Nanobody mutations against an Anaerotignum HTH domain protein

The target was an HTH cro/C1-type domain-containing protein from Anaerotignum, and the sequence used may represent a single domain of it. The site was a largely nonpolar helical surface bordered by charged residues, together with neighbouring loops and the lysine-rich N-terminal segment.

Target sequence: MKKAKPDKRLPALVKSKMYERGIKGEEMATYLHMCPGTYYRRMNNPEEFTIANLKVFCNKLKIDKATLVEAML

Starting nanobody, 113 residues: DVQLQASGGGSVQAGGSLRLSCVASQNILGQYNNGWYRQVPGSQRERVALIALGETAYAGSVEGRFTISRDNAKNSIYLQMNNLKPEDSAVYYCRASVGKTYWGQGTQVTVSS

Modelled complex:
């Protein structure tokens, strides 16, 4: 009963920007300092990404902070 | 582990206001993405408001009426709810996430027409 519906907007935004920049999932996981398994799990549960993770997304993928946070909703 | 304590719910008439509070057991909310969610029995919990990276975002149904805020000194996040409508009636949950997600116990909001 506590589980929120998974949001697909943040993963879609991140994947789109990764494709544009040629960054693969395992490479992104390295930037986030996590193993690929954890990265893929959080992409399926984006609310679990930390503030530090979100900063890396913004910095590596050149995503505006307001845009990223809106996509988390 | 972080424990979240939600409060401030109650009954109000349509058009009224309530302020929800959520207090964390540790002073680390600045490191978490934080939010308020709500749930009506029989439905999935829905996102209401988020605060992260110094930015806020709101569900369209509450934008302009609700305001999320954070006070790191008090280990608290708040939801100011103005111009309440009967459809806002739900159990409201606060959430904090830093890899692991923590939920408050919920606080009931009931808005009468």
């Amino acid at each position: 009963m506590k589980k929120a519906k998974p949001d697909k907007r943040l993963p879609a935004l991140v994947k789109s920007k990764m494709y544009e920049r040629g960054i693969k999932g395992e490479e992104m996981a390295t930037y986030l300092h996590m193993c690929p398994g954890t990265y893929y799990r959080r992409m399926n549960n984006p609310e679990e990404f930390t503030i530090a993770n979100l900063k890396v997304f913004c910095n590596k993928l050149k995503i505006d902070k307001a845009t990223l946070v809106e996509a988390m909703l | 582990d972080v424990q979240l304590q939600a409060s401030g719910g109650g009954s109000v008439q349509a058009g009224g206001s309530l302020r929800l509070s959520c207090v964390a057991s540790q002073n680390i909310l600045g490191q978490y993405n934080n939010g308020w969610y709500r749930q009506v029995p029989g439905s999935q919990r829905e996102r209401v408001a988020l605060i992260a990276l110094g930015e806020t975002a709101y569900a369209g149904s509450v934008e302009g009426r609700f305001t999320i805020s954070r006070d790191n000194a008090k280990n608290s996040i708040y939801l100011q709810m103005n111009n309440l409508k009967p459809e806002d009636s739900a159990v409201y949950y606060c959430r904090a996430s830093v890899g692991k997600t923590y939920w408050g116990q919920g606080t009931q909001v009931t808005v009468s027409s």

Numbering runs sequentially along each chain and follows no antibody scheme. All structures were predicted, and the effect of each mutation was inferred from the computed interface rather than measured.

In the starting model, the binder's CDR2 residues L50, L53, E55 and A57 lay across target L54, K55, K65, A66, V69, E70, M72 and L73. N33 in CDR1 reached target F49 and M72, while CDR3 ran alongside target E47, E48 and T50. The framework also took part: binder Y37 and R47 engaged target E47, and binder R45 and R47 hydrogen bonded to the target's N-terminal backbone. Each mutant was made from the parent, meaning the best design up to that point.

1. Versus the parent, the A52L+L53I+A57F mutant was predicted to be a far weaker binder. All three positions were in CDR2. A52 had grazed target I51 and V69, L53 had packed against target L54, K55, K65 and V69, and A57 had rested on target V69, E70 and L73. The mutant could not be placed reliably, so there were no new contacts to interpret. Enlarging two alanines while moving the branch point of the leucine may have spoiled a close fit, but no single mutation could be blamed. The starting design remained the parent.

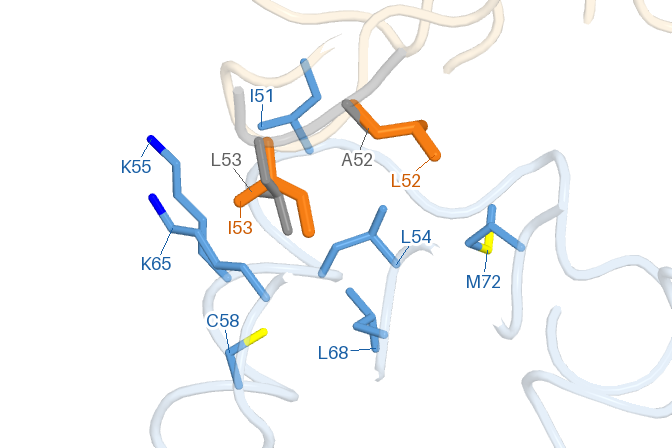
Binder L53I and A52L near target I51, L54, K55, K65 and M72, with old side chains in gray, new ones in orange and target residues in blue. Dashes in these pictures mark polar contacts in a single prediction; the discussion ignores those that don't recur across predictions.

2. A52N+R95G+G99Y made the binder less sticky toward the target in the prediction, and was dropped. In CDR2, N52 packed against target I51, which the alanine had only brushed. In CDR3, Y99 kept the glycine's backbone hydrogen bond to target E48, while G95 lost the arginine's light contact with target E47. Binder R47 also lost its hydrogen bond to the target K5 backbone. Removing a positive charge near E47 or setting a polar amide against an isoleucine could each have been costly.

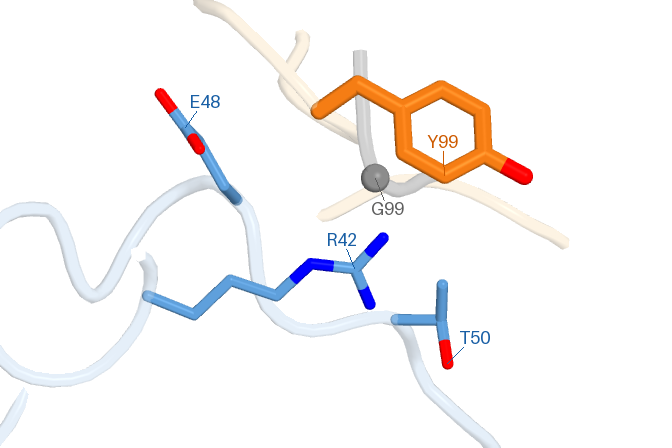
Binder G99Y with target R42, E48 and T50.

3. Next came N33I+T56A+V98A, which was predicted to bind more strongly than the parent. In CDR1, N33 had hydrogen bonded to the target F49 backbone and leaned on target M72. I33 gave up that bond and packed against target I51, L54 and M72. In CDR2, A56 grazed target V69 as the threonine had, and in CDR3, A98 kept only a trace of the valine's packing on target T50. Binder R47 lost its bond to the target K5 backbone, but both it and binder R95 gained packing on target E47, with R95 adding a salt bridge. A hydrophobic side chain meeting a hydrophobic cluster was an appealing explanation, although N33I was not tested alone. All three mutations were carried forward.

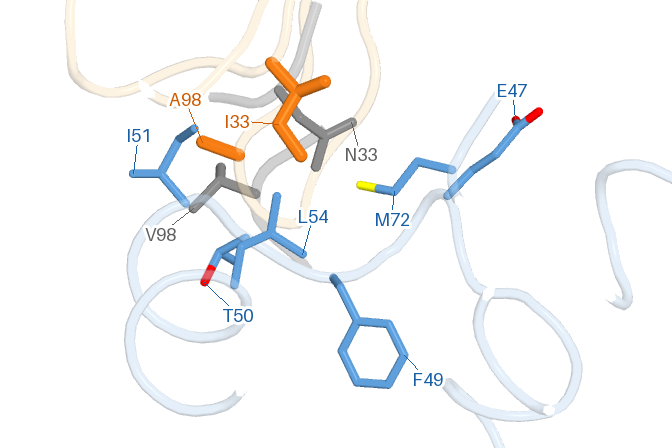
Binder N33I and V98A with target E47, F49, T50, I51, L54 and M72.

4. Against the new parent, Y32M+G99S was modelled as about an equally good binder, and was not kept. CDR1 position 32 only skimmed target I51, whether tyrosine or methionine. In CDR3, G99 had lightly touched target E48 and T50, and S99 did the same with target R42 and T50. Binder R47 recovered its hydrogen bond to the target K5 backbone without any net benefit. Both positions seemed peripheral enough to accept these changes.

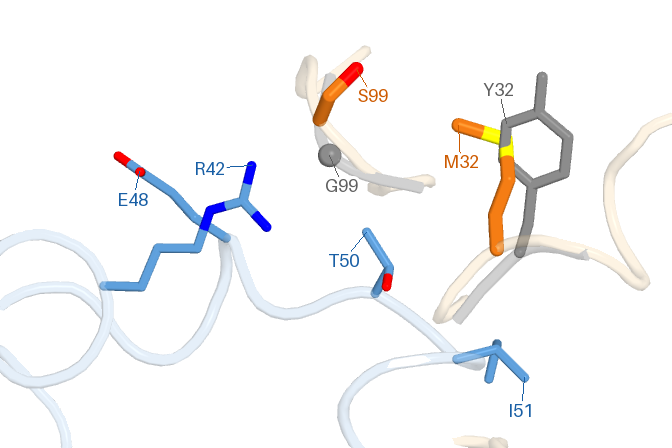
Binder G99S and Y32M with target R42, E48, T50 and I51.

5. L29D+Q31T raised the binder's predicted affinity, and this mutant became the parent. Neither CDR1 position changed its own contacts: residue 29 still had no consistent contact with the target, and residue 31 still grazed target I51. Elsewhere, binder I33 gained packing on target T50, and binder R47 gained the hydrogen bond to the target K5 backbone and packing on target D7. In exchange, target E47 lost its packing with R47 and its salt bridge with R95. An indirect effect on the shape of CDR1 was possible, but the local contacts did not explain the gain.

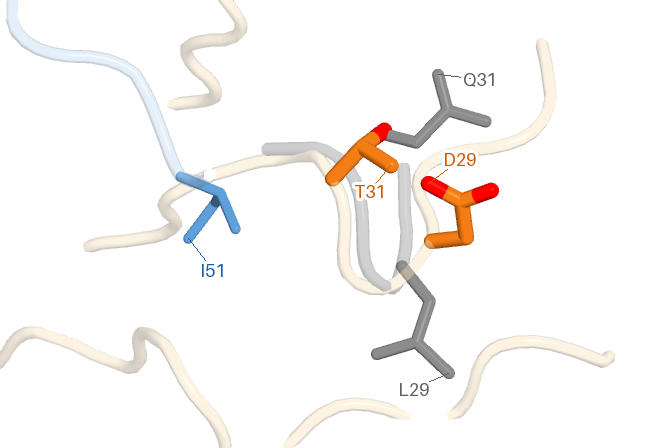
Binder Q31T and L29D with target I51.

6. The single mutant K100R was predicted to bind about as strongly as the parent. This CDR3 residue made no lasting contact with the target as either lysine or arginine. Binder A52 picked up packing on target V69, while binder I33 lost it on target T50. Keeping the charge at a position off the interface presumably disturbed little, and the parent stayed as it was.

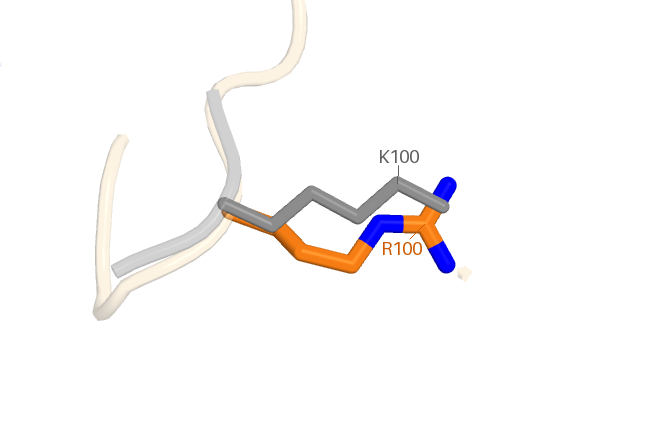
Binder K100R, with no target residue near enough to be drawn.

7. Compared with the parent, I33E+L50P+L53R was expected to be a far weaker binder, and was discarded. In the parent, I33 in CDR1 had covered target T50, I51 and M72. In CDR2, L50 had covered target M72 and L73, and L53 had sat among target I51, L54, K55, K65 and V69. No dependable arrangement of the mutant complex emerged. Two charges had been introduced against largely nonpolar surface, one of them a positive charge near target lysines, and proline may also have distorted the backbone. Any of these could have contributed.

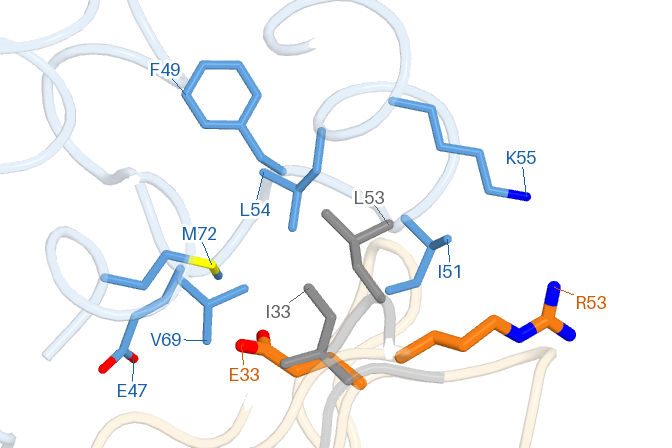
Binder L53R and I33E, with the mutant laid onto the parent's pose, beside target E47, F49, I51, L54, K55, V69 and M72.

8. G30K+L50W+A98L left the binder far less sticky in the model, so the parent was retained. K30 in CDR1 brushed target I51 as the glycine had, W50 in CDR2 kept the leucine's partners, target M72 and L73, and L98 in CDR3 packed more fully on target T50 than the alanine. The contacts therefore offered no clear cause. Tryptophan may have been too bulky for its space, or the loss of glycine may have strained CDR1.

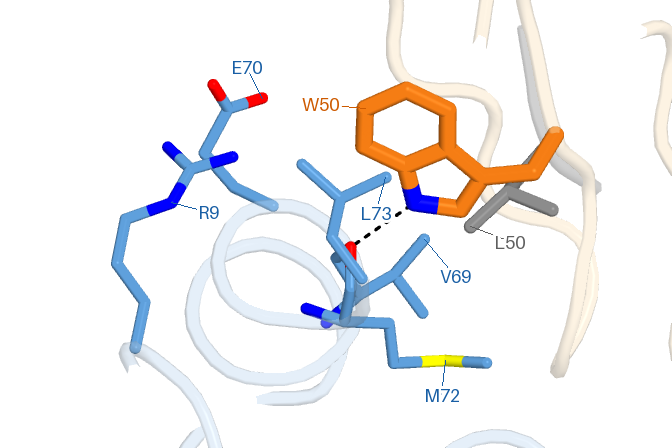
Binder L50W with target R9, V69, E70, M72 and L73.

9. Y32K+L50E followed, and was computed to bind far more weakly than the parent. K32 in CDR1 still only skimmed target I51. In CDR2, E50 held on to target L73 but lost the leucine's contact with target M72. The disturbance spread: binder L53 came off target I51 and V69, and binder Y37 lost its hydrogen bond to target E47. A carboxylate is costly to strip of water and finds no compensating partner in methionine or leucine side chains, which made L50E the likelier cause, though Y32K could not be excluded. Neither was kept.

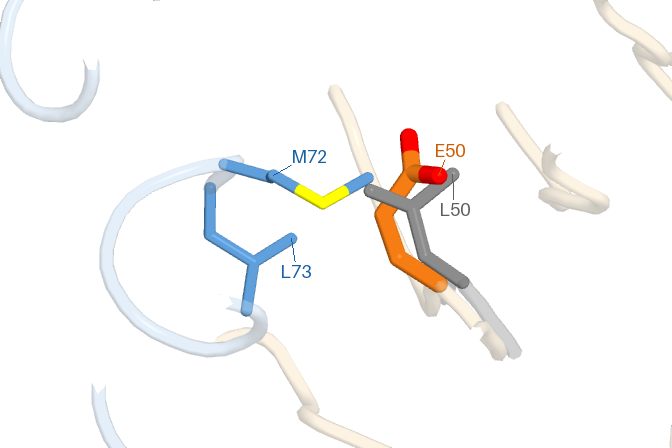
Binder L50E with target M72 and L73.

10. Versus the parent, E55D was predicted to be the weaker binder, and was set aside. E55 in CDR2 had packed along target K65, A66 and V69, whereas D55 reached only A66 and V69. Binder I33 also lost its packing on target T50. The charge was unchanged, so the difference probably lay in its placement. Aspartate is one methylene shorter, offering less nonpolar surface and plausibly holding its carboxylate closer to the target's alanine and valine.

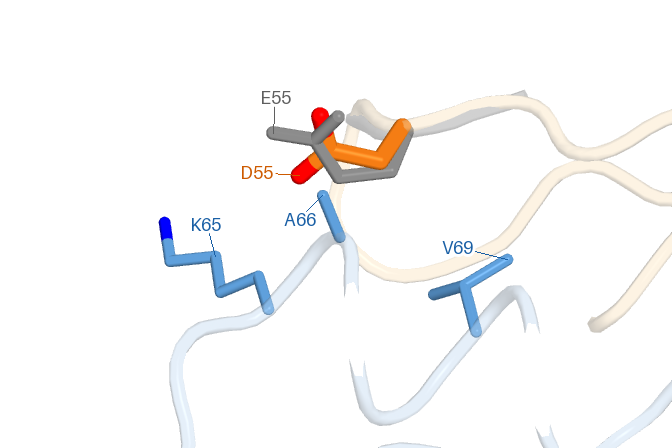
Binder E55D with target K65, A66 and V69.

11. L50R+L53Y, both in CDR2, sharply reduced the predicted affinity and was not carried forward. R50 still packed on target M72 and added a hydrogen bond to its backbone, but lost target L73. Y53 kept target K55 and K65 and made a hydrogen bond from its own backbone to K65, but gave up the leucine's packing on target I51, L54 and V69. Binder R95 regained its salt bridge with target E47. The new polar interactions apparently could not pay for the lost hydrophobic packing.

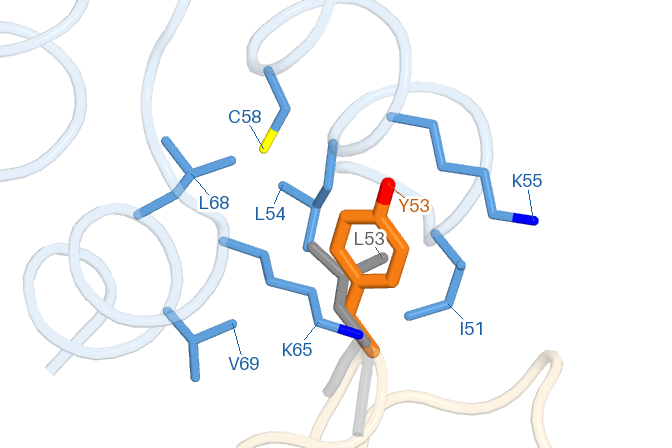
Binder L53Y with target I51, L54, K55, C58, K65, L68 and V69.

12. The L50D+R95K mutant was modelled as binding far more weakly than the parent, which stayed in place. D50 in CDR2, like the glutamate before it, retained target L73 and lost target M72. In CDR3, R95 had packed on target E47 and hydrogen bonded to its backbone, whereas K95 made no stable contact despite its matching charge. The hydrogen bonds from binder Y37 to target E47 and from binder R47 to target K5 also went, as did I33's packing on target T50. Both the nonpolar patch and the polar network seemed to have suffered, and the two effects could not be separated.

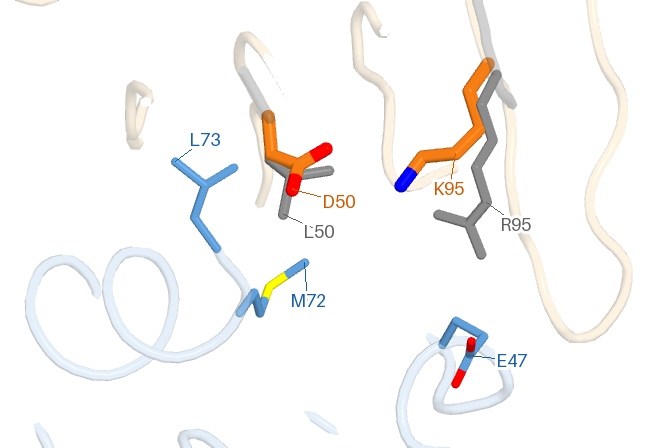
Binder L50D and R95K with target E47, M72 and L73.

13. Relative to the parent, T31I+A59Y was predicted to be much the weaker binder. I31 in CDR1 grazed target I51 just as the threonine had. In CDR2, A59 had only brushed target L73, while Y59 packed against it and hydrogen bonded to the target M72 backbone. However, binder R47 lost its hold on target K5 and D7, and binder R95 lost its bond to the target E47 backbone. The large ring may have won its local contacts by nudging the target away from these arginines. The pair was dropped.

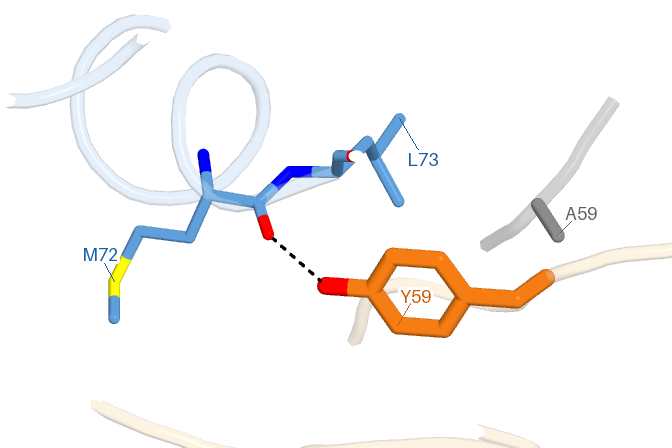
Binder A59Y with target M72 and L73.

14. N34L made the binder stickier toward the target in the prediction, and was carried forward. This CDR1 residue had no persistent target contact before or after the change. The gains appeared elsewhere, as binder R45 formed a backbone-to-backbone hydrogen bond with target K5 and binder A52 packed on target V69. Being the only mutation, N34L could take the credit, although its mechanism was uncertain. Leucine may have improved packing within the nanobody and so adjusted the binding face.

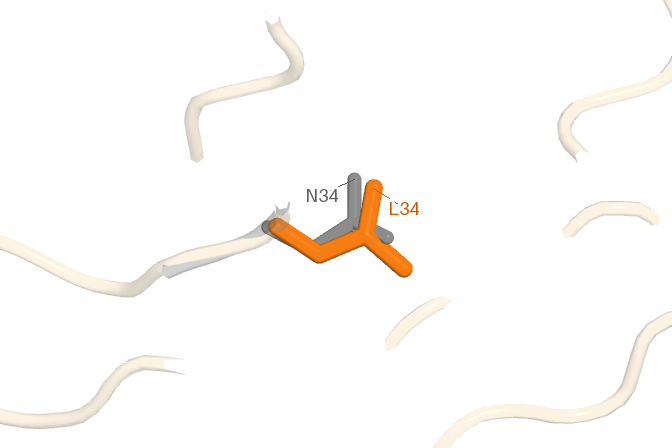
Binder N34L, with no target residue close enough to appear.

15. E55V was then evaluated, and was expected to bind about as strongly as the parent. The valine in CDR2 packed on target A66 and V69 and lost the glutamate's contact with target K65, exactly as aspartate had. That suggested that neither the negative charge nor the reach to K65 was essential. What glutamate and valine share is more nonpolar surface near the backbone than aspartate offers. The parent kept E55.

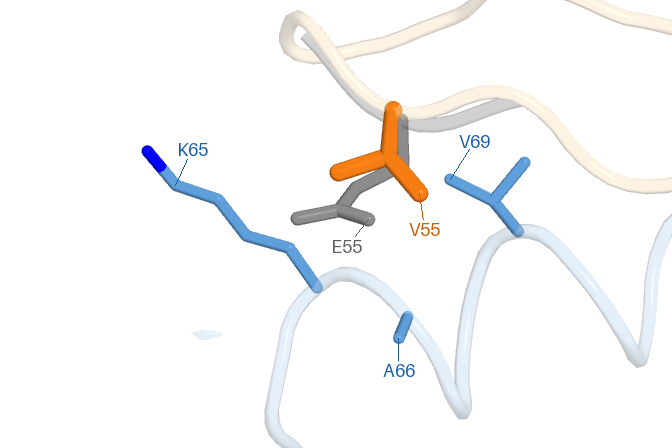
Binder E55V with target K65, A66 and V69.

16. Versus the parent, T31F+L53I+G99Y was computed to be a far weaker binder, and was rejected. T31 in CDR1 and G99 in CDR3 had made only glancing contacts, with target I51 and T50 respectively, whereas L53 in CDR2 had nestled among target I51, L54, K55, K65 and V69. The mutant's position on the target was too uncertain to read contacts from. Both mutants containing L53I behaved this way, hinting that a beta-branched side chain fitted poorly there, but both also introduced bulky residues elsewhere.

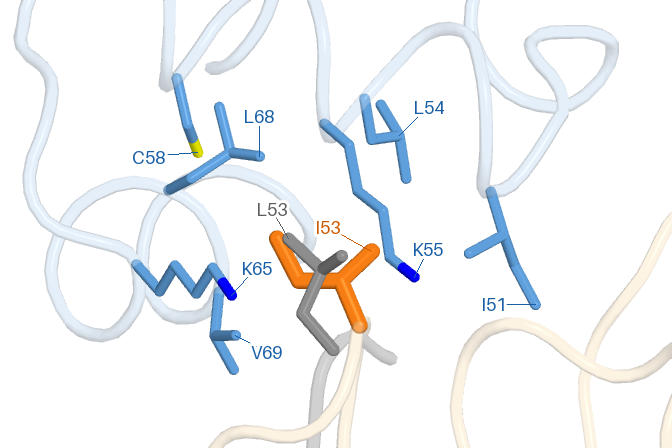
Binder L53I with target I51, L54, K55, C58, K65, L68 and V69.

The best design overall was mutant 14, carrying L29D+Q31T+N33I+N34L+T56A+V98A. It was predicted to bind far better than the starting nanobody, and its interface was modelled with confidence.

Final sequence: DVQLQASGGGSVQAGGSLRLSCVASQNIDGTYILGWYRQVPGSQRERVALIALGEAAYAGSVEGRFTISRDNAKNSIYLQMNNLKPEDSAVYYCRASAGKTYWGQGTQVTVSS

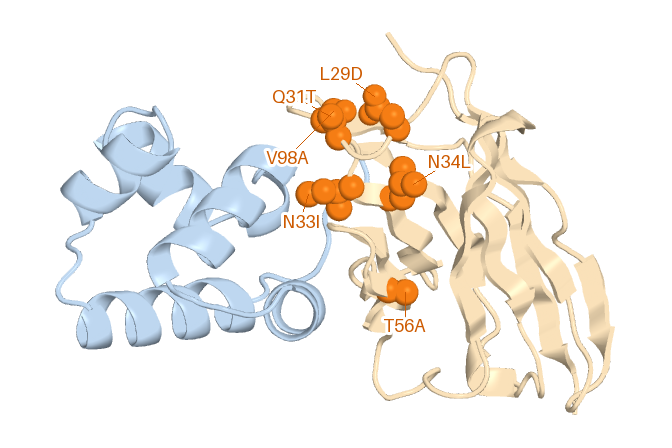
The whole final complex, with the target in pale blue, the binder in pale orange and the side chains that differ from the start as orange spheres.

For this target, the predictions favored medium-sized aliphatic side chains over the helical patch: binder I33 on target T50, I51, L54 and M72, binder L50 on target M72 and L73, and binder L53 among target I51, L54, V69 and the flanking lysines. Small alanines at binder positions 52 and 57 completed that surface, and position 55 did about equally well with glutamate or valine. Away from direct packing, the predictions preferred leucine at 34, and D29 with T31 as a pair.

The favored design also kept a polar network. Binder Y37, R45, R47 and R95 surrounded target E47, while framework residues Y37, Q44, R45, R47 and Y93 held the target's N-terminal segment, with R45 and R47 hydrogen bonding to its backbone.

The predictions argued against aspartate at binder position 55. They also disfavored charge at 33, charge, proline or tryptophan at 50, replacement of L53 or R95, and larger residues at 52, 57 or 59, although all of these were seen only in combined mutants. Added hydrogen bonds did not rescue predicted binding when the existing hydrophobic packing or arginine contacts were lost.